Biochemist: The target is 6-carboxy-5,6,7,8-tetrahydropterin synthase from Thermoflavifilum: MNRVRVTRVFHFEAAHALYGYDGKCRHIHGHGYELHVTLMGEPLQDPSHPKQGMVMDFGDIKQCIQQHIIEQFDHALLLCKHTPFIELADALQQHTDRIVWLDYTPTCENLVIDFARRIQSVLPAHVQLHHLTLYETPSSYASWYAEDQPA

The starting binder is this nanobody, with each chain numbered sequentially: QVQLQESGGGLVQAGSSLRLACAATGSIDNILLMGWYRQAPGKQRGMVAIIFLGILAFYADSVKGRFTISRDNAKNTVYLQMNSLKPEDTATYYCHAVGSSRPGGPYRLENYWGQGTQVTVSS

Modelled complex:
């Protein structure tokens, strides 16, 4: 049995504002995010399977991440709904539908945790999420590893 | 508390430019949203432009490409640059600000309005 990791890289742009953070919460910060998705599994061995020899087709990985993460977050403003920002929702929504209201403060760390949950909920049974790395700048990133999580 | 003082209105010819200013006094750090609304006689007050956190701007369709909202944090002032003015831009222009309070419990937002400044655009 040979287990293989496959990685696909995705990009999206989003902004966030963090309420109550020392002076900086008054500013919107935009980032070009880079998401590295690493999956793990045994390449399919059934010679009659249309995807034989693959852990997961890279096109299928693309579609999964696009549908469950990129389409929602790309070109969005990320705000925590448990802040006074929520009281502006009606005013802002009259002019844009590109606000994502999150149950958490939209830090790189919390985003990568959320992304891991989204991906794990939709992966095929023979494929495991090994880890995610989310860059908010070329030099600043957060990683989520399955092996770091409680069983 | 926030107090708003508008300036820069006046009578101009169609095609001219005007720049409105709204100086905010008080705790400007609590202001999340600032903007300009206008009301012509017999009409309801309508949004012209708003700016969220001093950066993200939204405009009414009727003014897109002609008007620009900006905020000067150093002067605690929001501006509306109005170019290519048309007679239908004639209205009283009101500065608006929305700020937060931070009690130990649920957050409350407060609305602040200026007294208004008249813009008249003749053909």
């Amino acid at each position: 049995m040979n287990r293989v990791r496959v990685t696909r890289v995705f990009h999206f742009e989003a902004a966030h504002a963090l309420y109550g953070y020392d002076g900086k919460c008054r500013h919107i910060h935009g980032h070009g995010y880079e998401l590295h998705v690493t999956l793990m599994g045994e390449p399919l061995q059934d010679p009659s399977h249309p995807k034989q020899g693959m852990v997961m087709d890279f096109g299928d990985i693309k579609q999964c991440i696009q549908q469950h993460i990129i389409e929602q977050f790309d070109h969005a403003l990320l705000l925590c709904k448990h802040t006074p920002f929520i009281e502006l929702a009606d005013a802002l929504q009259q002019h844009t539908d590109r606000i994502v209201w999150l149950d958490y403060t939209p830090t790189c760390e919390n985003l990568v945790i959320d992304f891991a949950r989204r991906i794990q909920s939709v992966l095929p049974a023979h494929v495991q999420l090994h880890h995610l790395t989310l860059y908010e700048t070329p030099s600043s990133y957060a990683s989520w590893y399955a092996e770091d999580q409680p069983a | 508390q926030v107090q708003l003082q508008e300036s820069g209105g006046g009578l101009v010819q169609a095609g001219s430019s005007l720049r409105l200013a709204c100086a905010a006094t008080g705790s400007i750090d609590n202001i999340l949203l600032m903007g300009w609304y206008r009301q012509a006689p017999g009409k309801q007050r309508g949004m012209v432009a708003i700016i969220f956190l001093g950066i993200l701007a939204f405009y009414a369709d009727s003014v897109k490409g002609r008007f620009t909202i900006s905020r000067d944090n150093a002067k605690n002032t929001v501006y509306l640059q109005m170019n290519s003015l048309k007679p239908e831009d004639t209205a009283t222009y009101y500065c608006h600000a929305v700020g937060s309070s931070r009690p130990g419990g649920p957050y409350r937002l407060e609305n602040y309005w200026g007294q208004g400044t008249q813009v008249t655009v003749s053909s």

Structural biologist: The structures are predictions, and the binding outcomes are computed from them rather than measured.

Biochemist: What happens with I50H, L53Q and I55F in the binder's CDR2?

Structural biologist: The modelled interaction gets much weaker, with no reliable placement of the binder. Originally, L53 rests against target R26, I28 and F85, I55 meets target I28, and I50 grazes target H95. Polar glutamine may suit that largely greasy patch poorly, though any of these changes could be responsible.

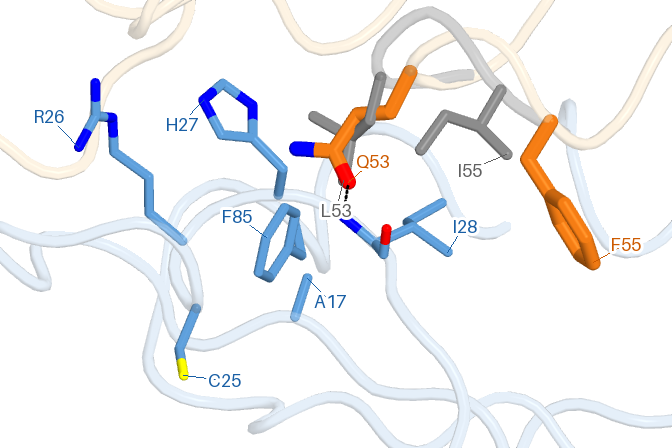
L53Q and I55F near target R26, I28 and F85, with old side chains gray, new ones orange and target residues blue. In every panel, a dashed line is a polar contact in that particular model; the text goes by what most predictions agree on, which may be fewer bonds.

Biochemist: And F52V with S100Y?

Structural biologist: This mutant's predicted interaction is far weaker, and its pose uncertain. F52 nestles among target I28, L77, L79, F85, L88 and L92, a hydrophobic pocket that valine probably cannot fill. S100 only brushes target Y19, where tyrosine could add crowding.

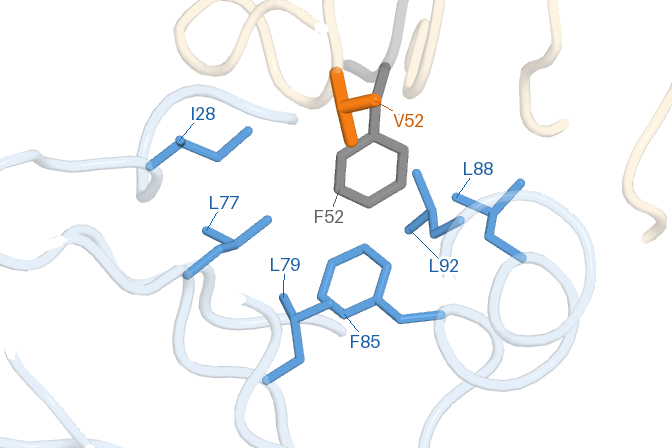
F52V among target I28, L77, L79, F85, L88 and L92.

Biochemist: What about L53F and Y107L?

Structural biologist: They greatly weaken the modelled interaction, leaving no dependable pose. A rigid ring may not fit where leucine meets target R26, I28 and F85. Replacing Y107, which skims target P84 and E87, could also contribute.

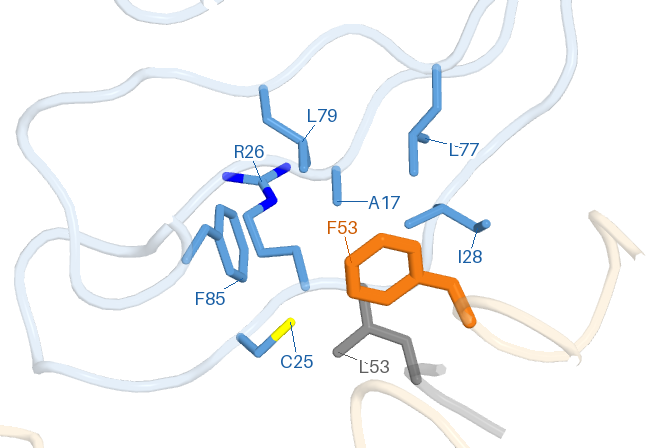
L53F beside target R26, I28 and F85.

Biochemist: How do I55V and V98A fare?

Structural biologist: The modelled interaction gets stronger, making this mutant the baseline. Both side chains shrink, easing position 55 away from target I28 and position 98 away from target L88. Binder D29 gains a backbone hydrogen bond to target R26, so perhaps the trimming lets the loops settle differently.

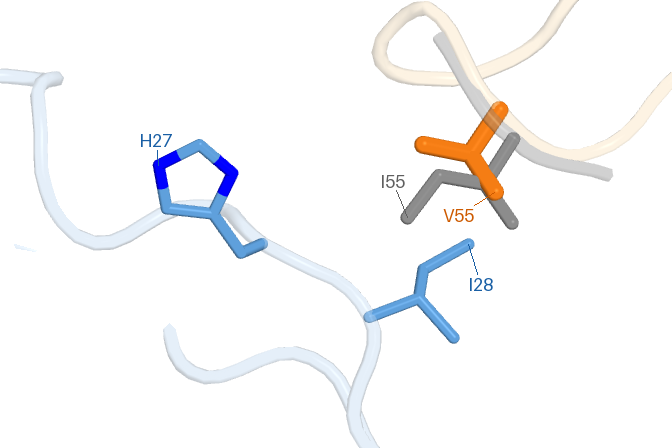
I55V beside target H27 and I28.

Biochemist: What do L53V and R108K do?

Structural biologist: Predicted binding becomes much weaker, without a trustworthy pose. Valine is shorter than leucine and may cover target R26, I28 and F85 less well. R108's hydrogen bond to target E87 uses the backbone, so lysine could in principle keep it.

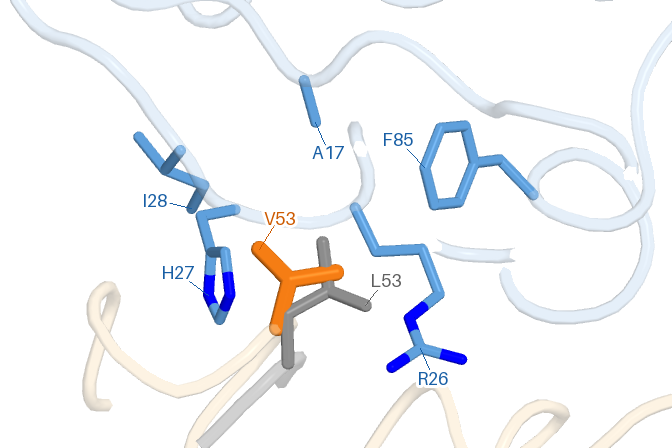
L53V near target R26, I28 and F85.

Biochemist: And N30I with L32R, in CDR1?

Structural biologist: The modelled interaction weakens sharply, and the binder's position is unresolved. N30 only grazes target R26, but L32 lies against target P84, F85 and L88. Burying arginine's charge on that nonpolar surface is plausibly costly.

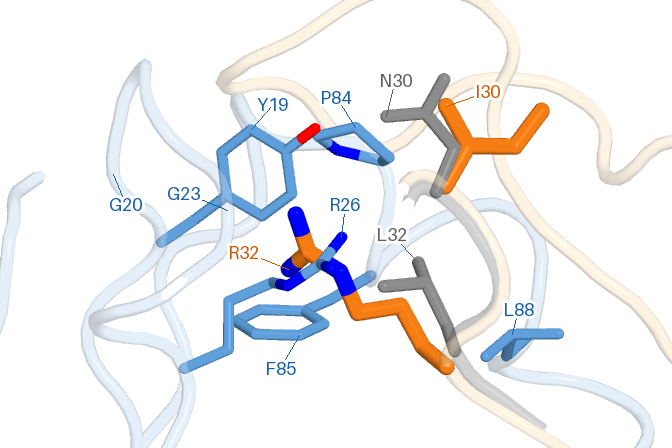
L32R and N30I overlaid on the baseline pose, near target R26, P84, F85 and L88.

Biochemist: What comes of M34E and L109V?

Structural biologist: A stronger modelled interaction, and a new baseline. Position 109 trades target L88 for P84, keeping its packing and backbone hydrogen bond with target E87. Position 34 makes no lasting contact either way, and binder D29 loses its bond to target R26. These contacts don't readily explain the gain.

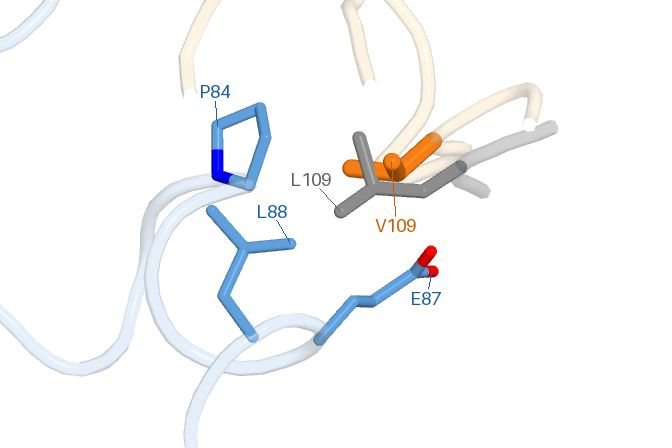
L109V beside target P84, E87 and L88.

Biochemist: How about V55A, Y107W and R108N?

Structural biologist: Together they make the computed interaction far weaker, with no convincing pose. In the baseline, Y107 hydrogen-bonds to target H82's backbone and lies along target H82, T83 and P84. Tryptophan lacks the hydroxyl and may be too bulky. Light contacts from V55 to target I28 and from R108 to target E87 could also suffer.

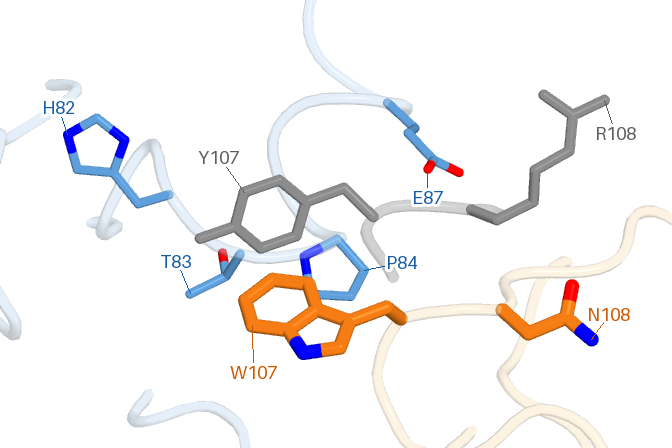
Y107W and R108N near target H82, T83, P84 and E87.

Biochemist: And Y107P with N111H?

Structural biologist: The modelled interaction is about the same, so the baseline stays. Proline keeps only the contact with target P84, while position 111 stays off the interface. That suggests tyrosine's hydrogen bond is dispensable.

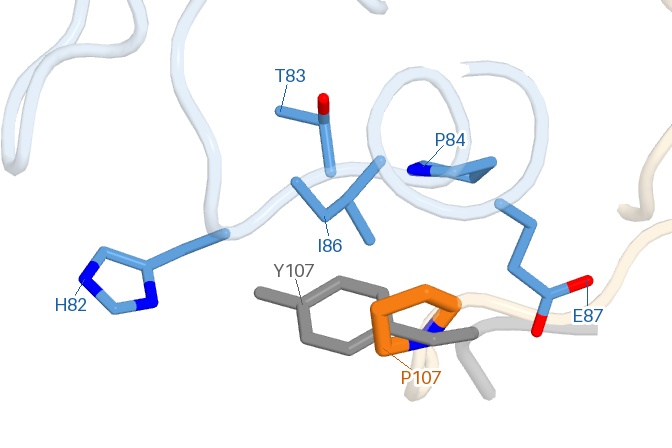
Y107P beside target H82, T83 and P84.

Biochemist: What follows from L32W, L33W and Y107F?

Structural biologist: A much weaker predicted interaction, with no clear docking arrangement. Both leucines touch target L88, with L32 also against target P84 and F85, so tryptophans may overcrowd that surface. Phenylalanine also lacks the hydroxyl that bonds to target H82.

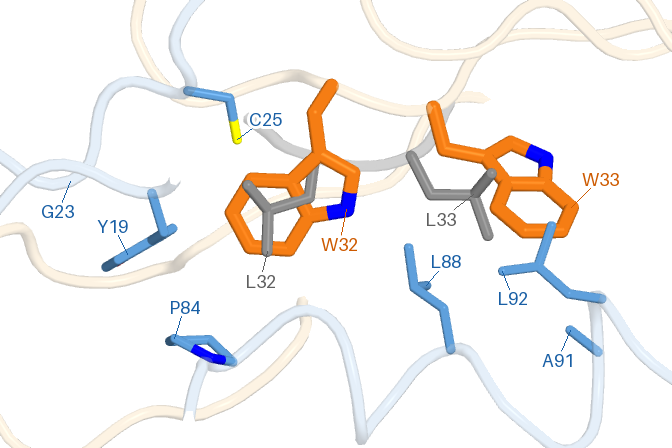
L32W and L33W near target Y19, P84 and L88.

Biochemist: Suppose L32R comes with V55T?

Structural biologist: The modelled interaction gets far weaker, and no reliable pose emerges. Threonine adds polarity where valine brushes target I28. Still, both mutants carrying L32R fare badly, which points toward a penalty for charge against target P84, F85 and L88, without isolating it.

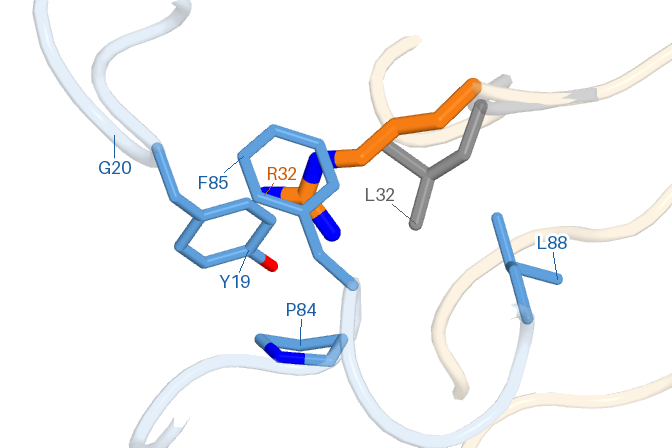
L32R overlaid on the baseline pose, near target P84, F85 and L88.

Biochemist: What about N30S, G99A and Y107P?

Structural biologist: These strengthen the modelled interaction and join the baseline. Proline gives up target H82 but sits against target T83, P84 and now I86. Neither S30 nor A99 steadily touches the target, yet binder S100 gains packing with target Y19, and V109 with target L88. Since Y107P is neutral alongside N111H, its partners here may help, perhaps by alanine stiffening CDR3.

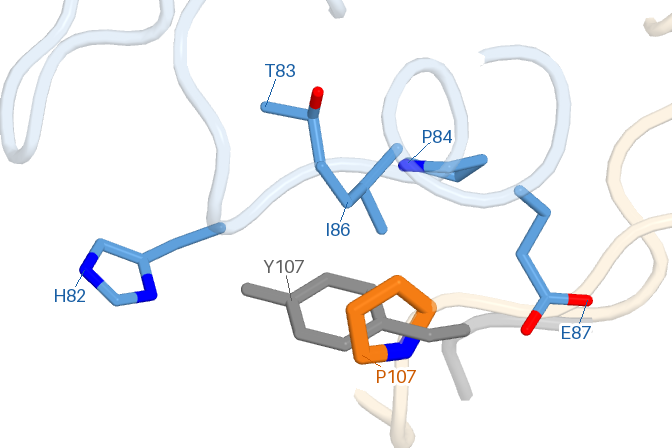
Y107P beside target T83, P84 and I86.

Biochemist: How do R102L and P106V compare?

Structural biologist: Predicted binding is essentially unchanged, and neither is kept. Both CDR3 positions lack steady target contacts before and after, which probably explains their tolerance.

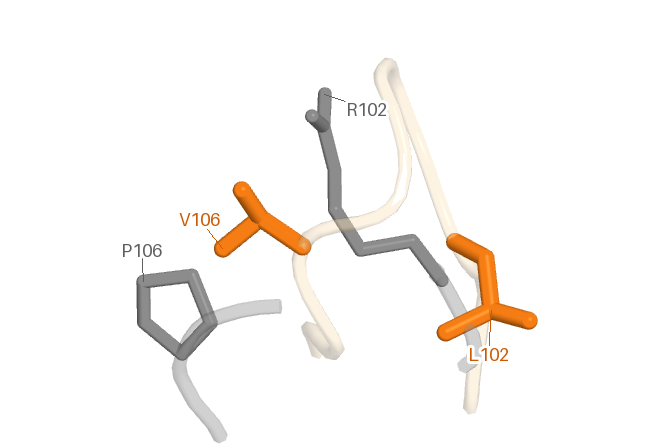
R102L and P106V, with no target residue close enough to draw.

Biochemist: And those two plus I28T on the binder?

Structural biologist: The modelled interaction holds level, so the baseline stands. Binder I28's backbone hydrogen bond to target R26 disappears with threonine, while L102 just reaches target Y21. That bond appears to be expendable.

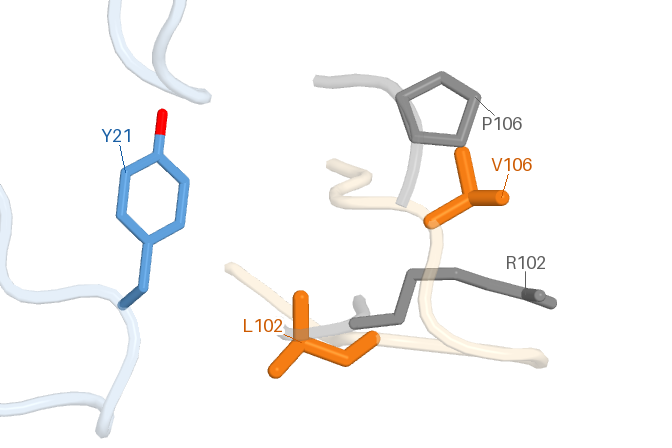
R102L and P106V with target Y21.

Biochemist: What if R102L is paired with N111H?

Structural biologist: There is no appreciable shift in the computed interaction, and neither change is carried forward. Old and new residues alike make no persistent target contact.

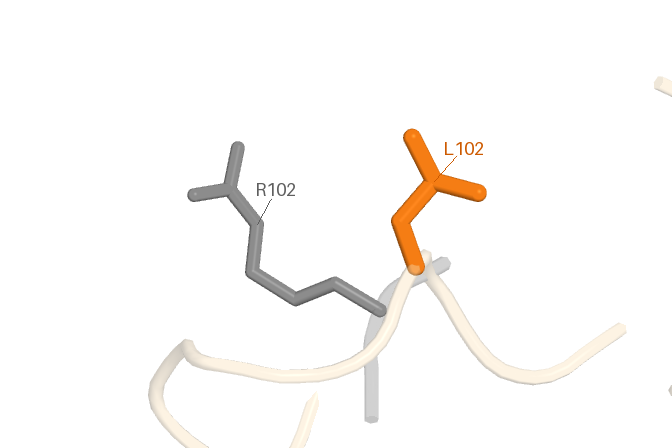
R102L, with no target residue within drawing range.

Biochemist: What happens on restoring the starting residues with P107Y and V109L?

Structural biologist: The modelled interaction gets weaker. Tyrosine hydrogen-bonds to the backbone of target H82 and T83 but loses target I86, while leucine keeps target E87 and L88 but loses P84. Compact nonpolar packing seems to matter more here than extra hydrogen bonds, though the two changes aren't separated.

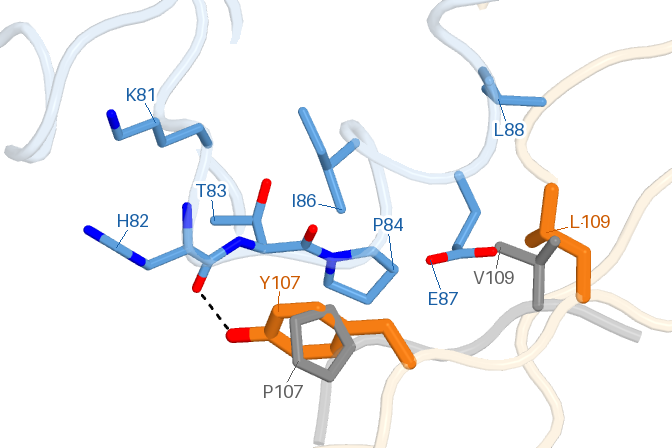
P107Y and V109L near target H82, T83, P84, I86 and L88.

Biochemist: And I50L with L56V?

Structural biologist: Modelled binding comes out weaker. Position 50 still skims target A91 and H95, whereas position 56 keeps its light touch on target I28 and loses L77. Binder F58 gains target L92, but L53 loses target R26, suggesting an unfavorable shift of CDR2.

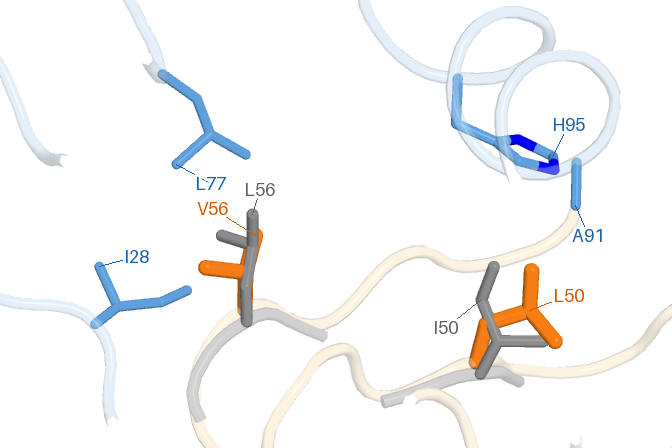
I50L and L56V near target I28, L77, A91 and H95.

Biochemist: What do F52I, L53V and Y59L give?

Structural biologist: A far weaker modelled interaction. Isoleucine at 52 retains target I28 and L92 but loses L77, L79, F85 and L88. Valine at 53 swaps target R26 for C25, and position 59 no longer grazes target H95. Closer packing of binder V55 with target I28, and of L56 with target L77, apparently cannot offset an underfilled pocket.

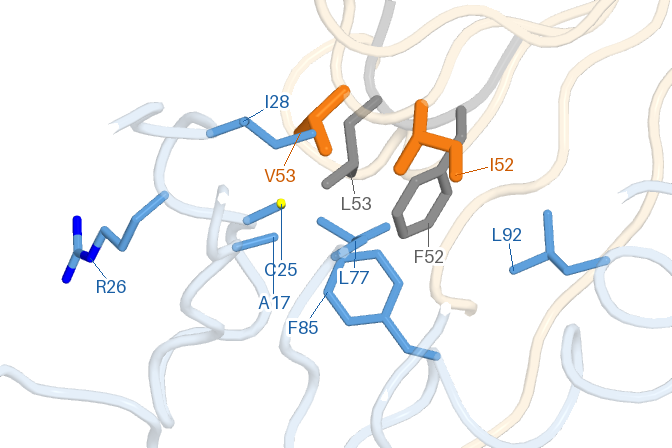
F52I and L53V among target C25, R26, I28, L77, F85 and L92.

Biochemist: Which design comes out best overall?

Structural biologist: The baseline carrying N30S, M34E, I55V, V98A, G99A, Y107P and L109V: QVQLQESGGGLVQAGSSLRLACAATGSIDSILLEGWYRQAPGKQRGMVAIIFLGVLAFYADSVKGRFTISRDNAKNTVYLQMNSLKPEDTATYYCHAAASSRPGGPPRVENYWGQGTQVTVSS

Its modelled interaction is far stronger than the starting design's, although the interface is predicted with only moderate confidence.

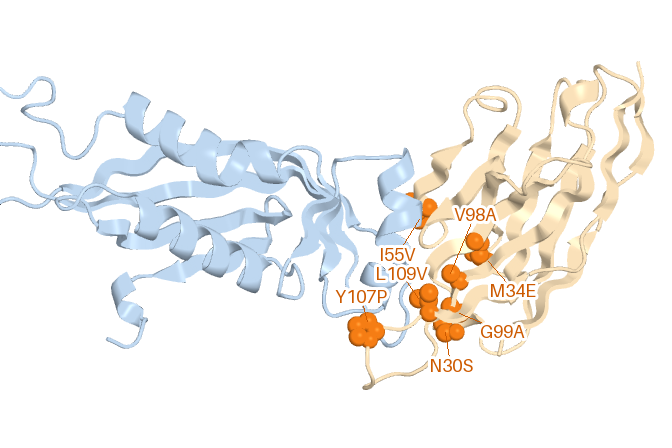
The final complex, with the target pale blue, the binder pale orange and side chains that differ from the start as orange spheres.

Biochemist: So what does this target want from a binder?

Structural biologist: The predictions favor a closely fitted hydrophobic core. Aromatic F52 fills the pocket lined by target I28, L77, L79, F85, L88 and L92. Leucines flank it, L53 against target R26, I28 and F85, and L32 and L33 around target L88. Binder M47 and F58 add nonpolar cover over target H95.

In CDR3, they favor compact residues: proline at 107 against target T83, P84 and I86, and valine at 109 against target P84, E87 and L88. Polar contacts complete the interface. Binder S100 hydrogen-bonds to target Y19, while target R26 takes a salt bridge from binder D29 and a backbone hydrogen bond from binder I28, although binder R71 puts a like charge nearby.

Positions 102, 106 and 111 tolerate the changes tried. The predictions argue against shrinking F52, replacing L53, putting charge at 32, or adding tryptophan's bulk at 32, 33 or 107. Because every mutant combines changes, each of these preferences remains an inference.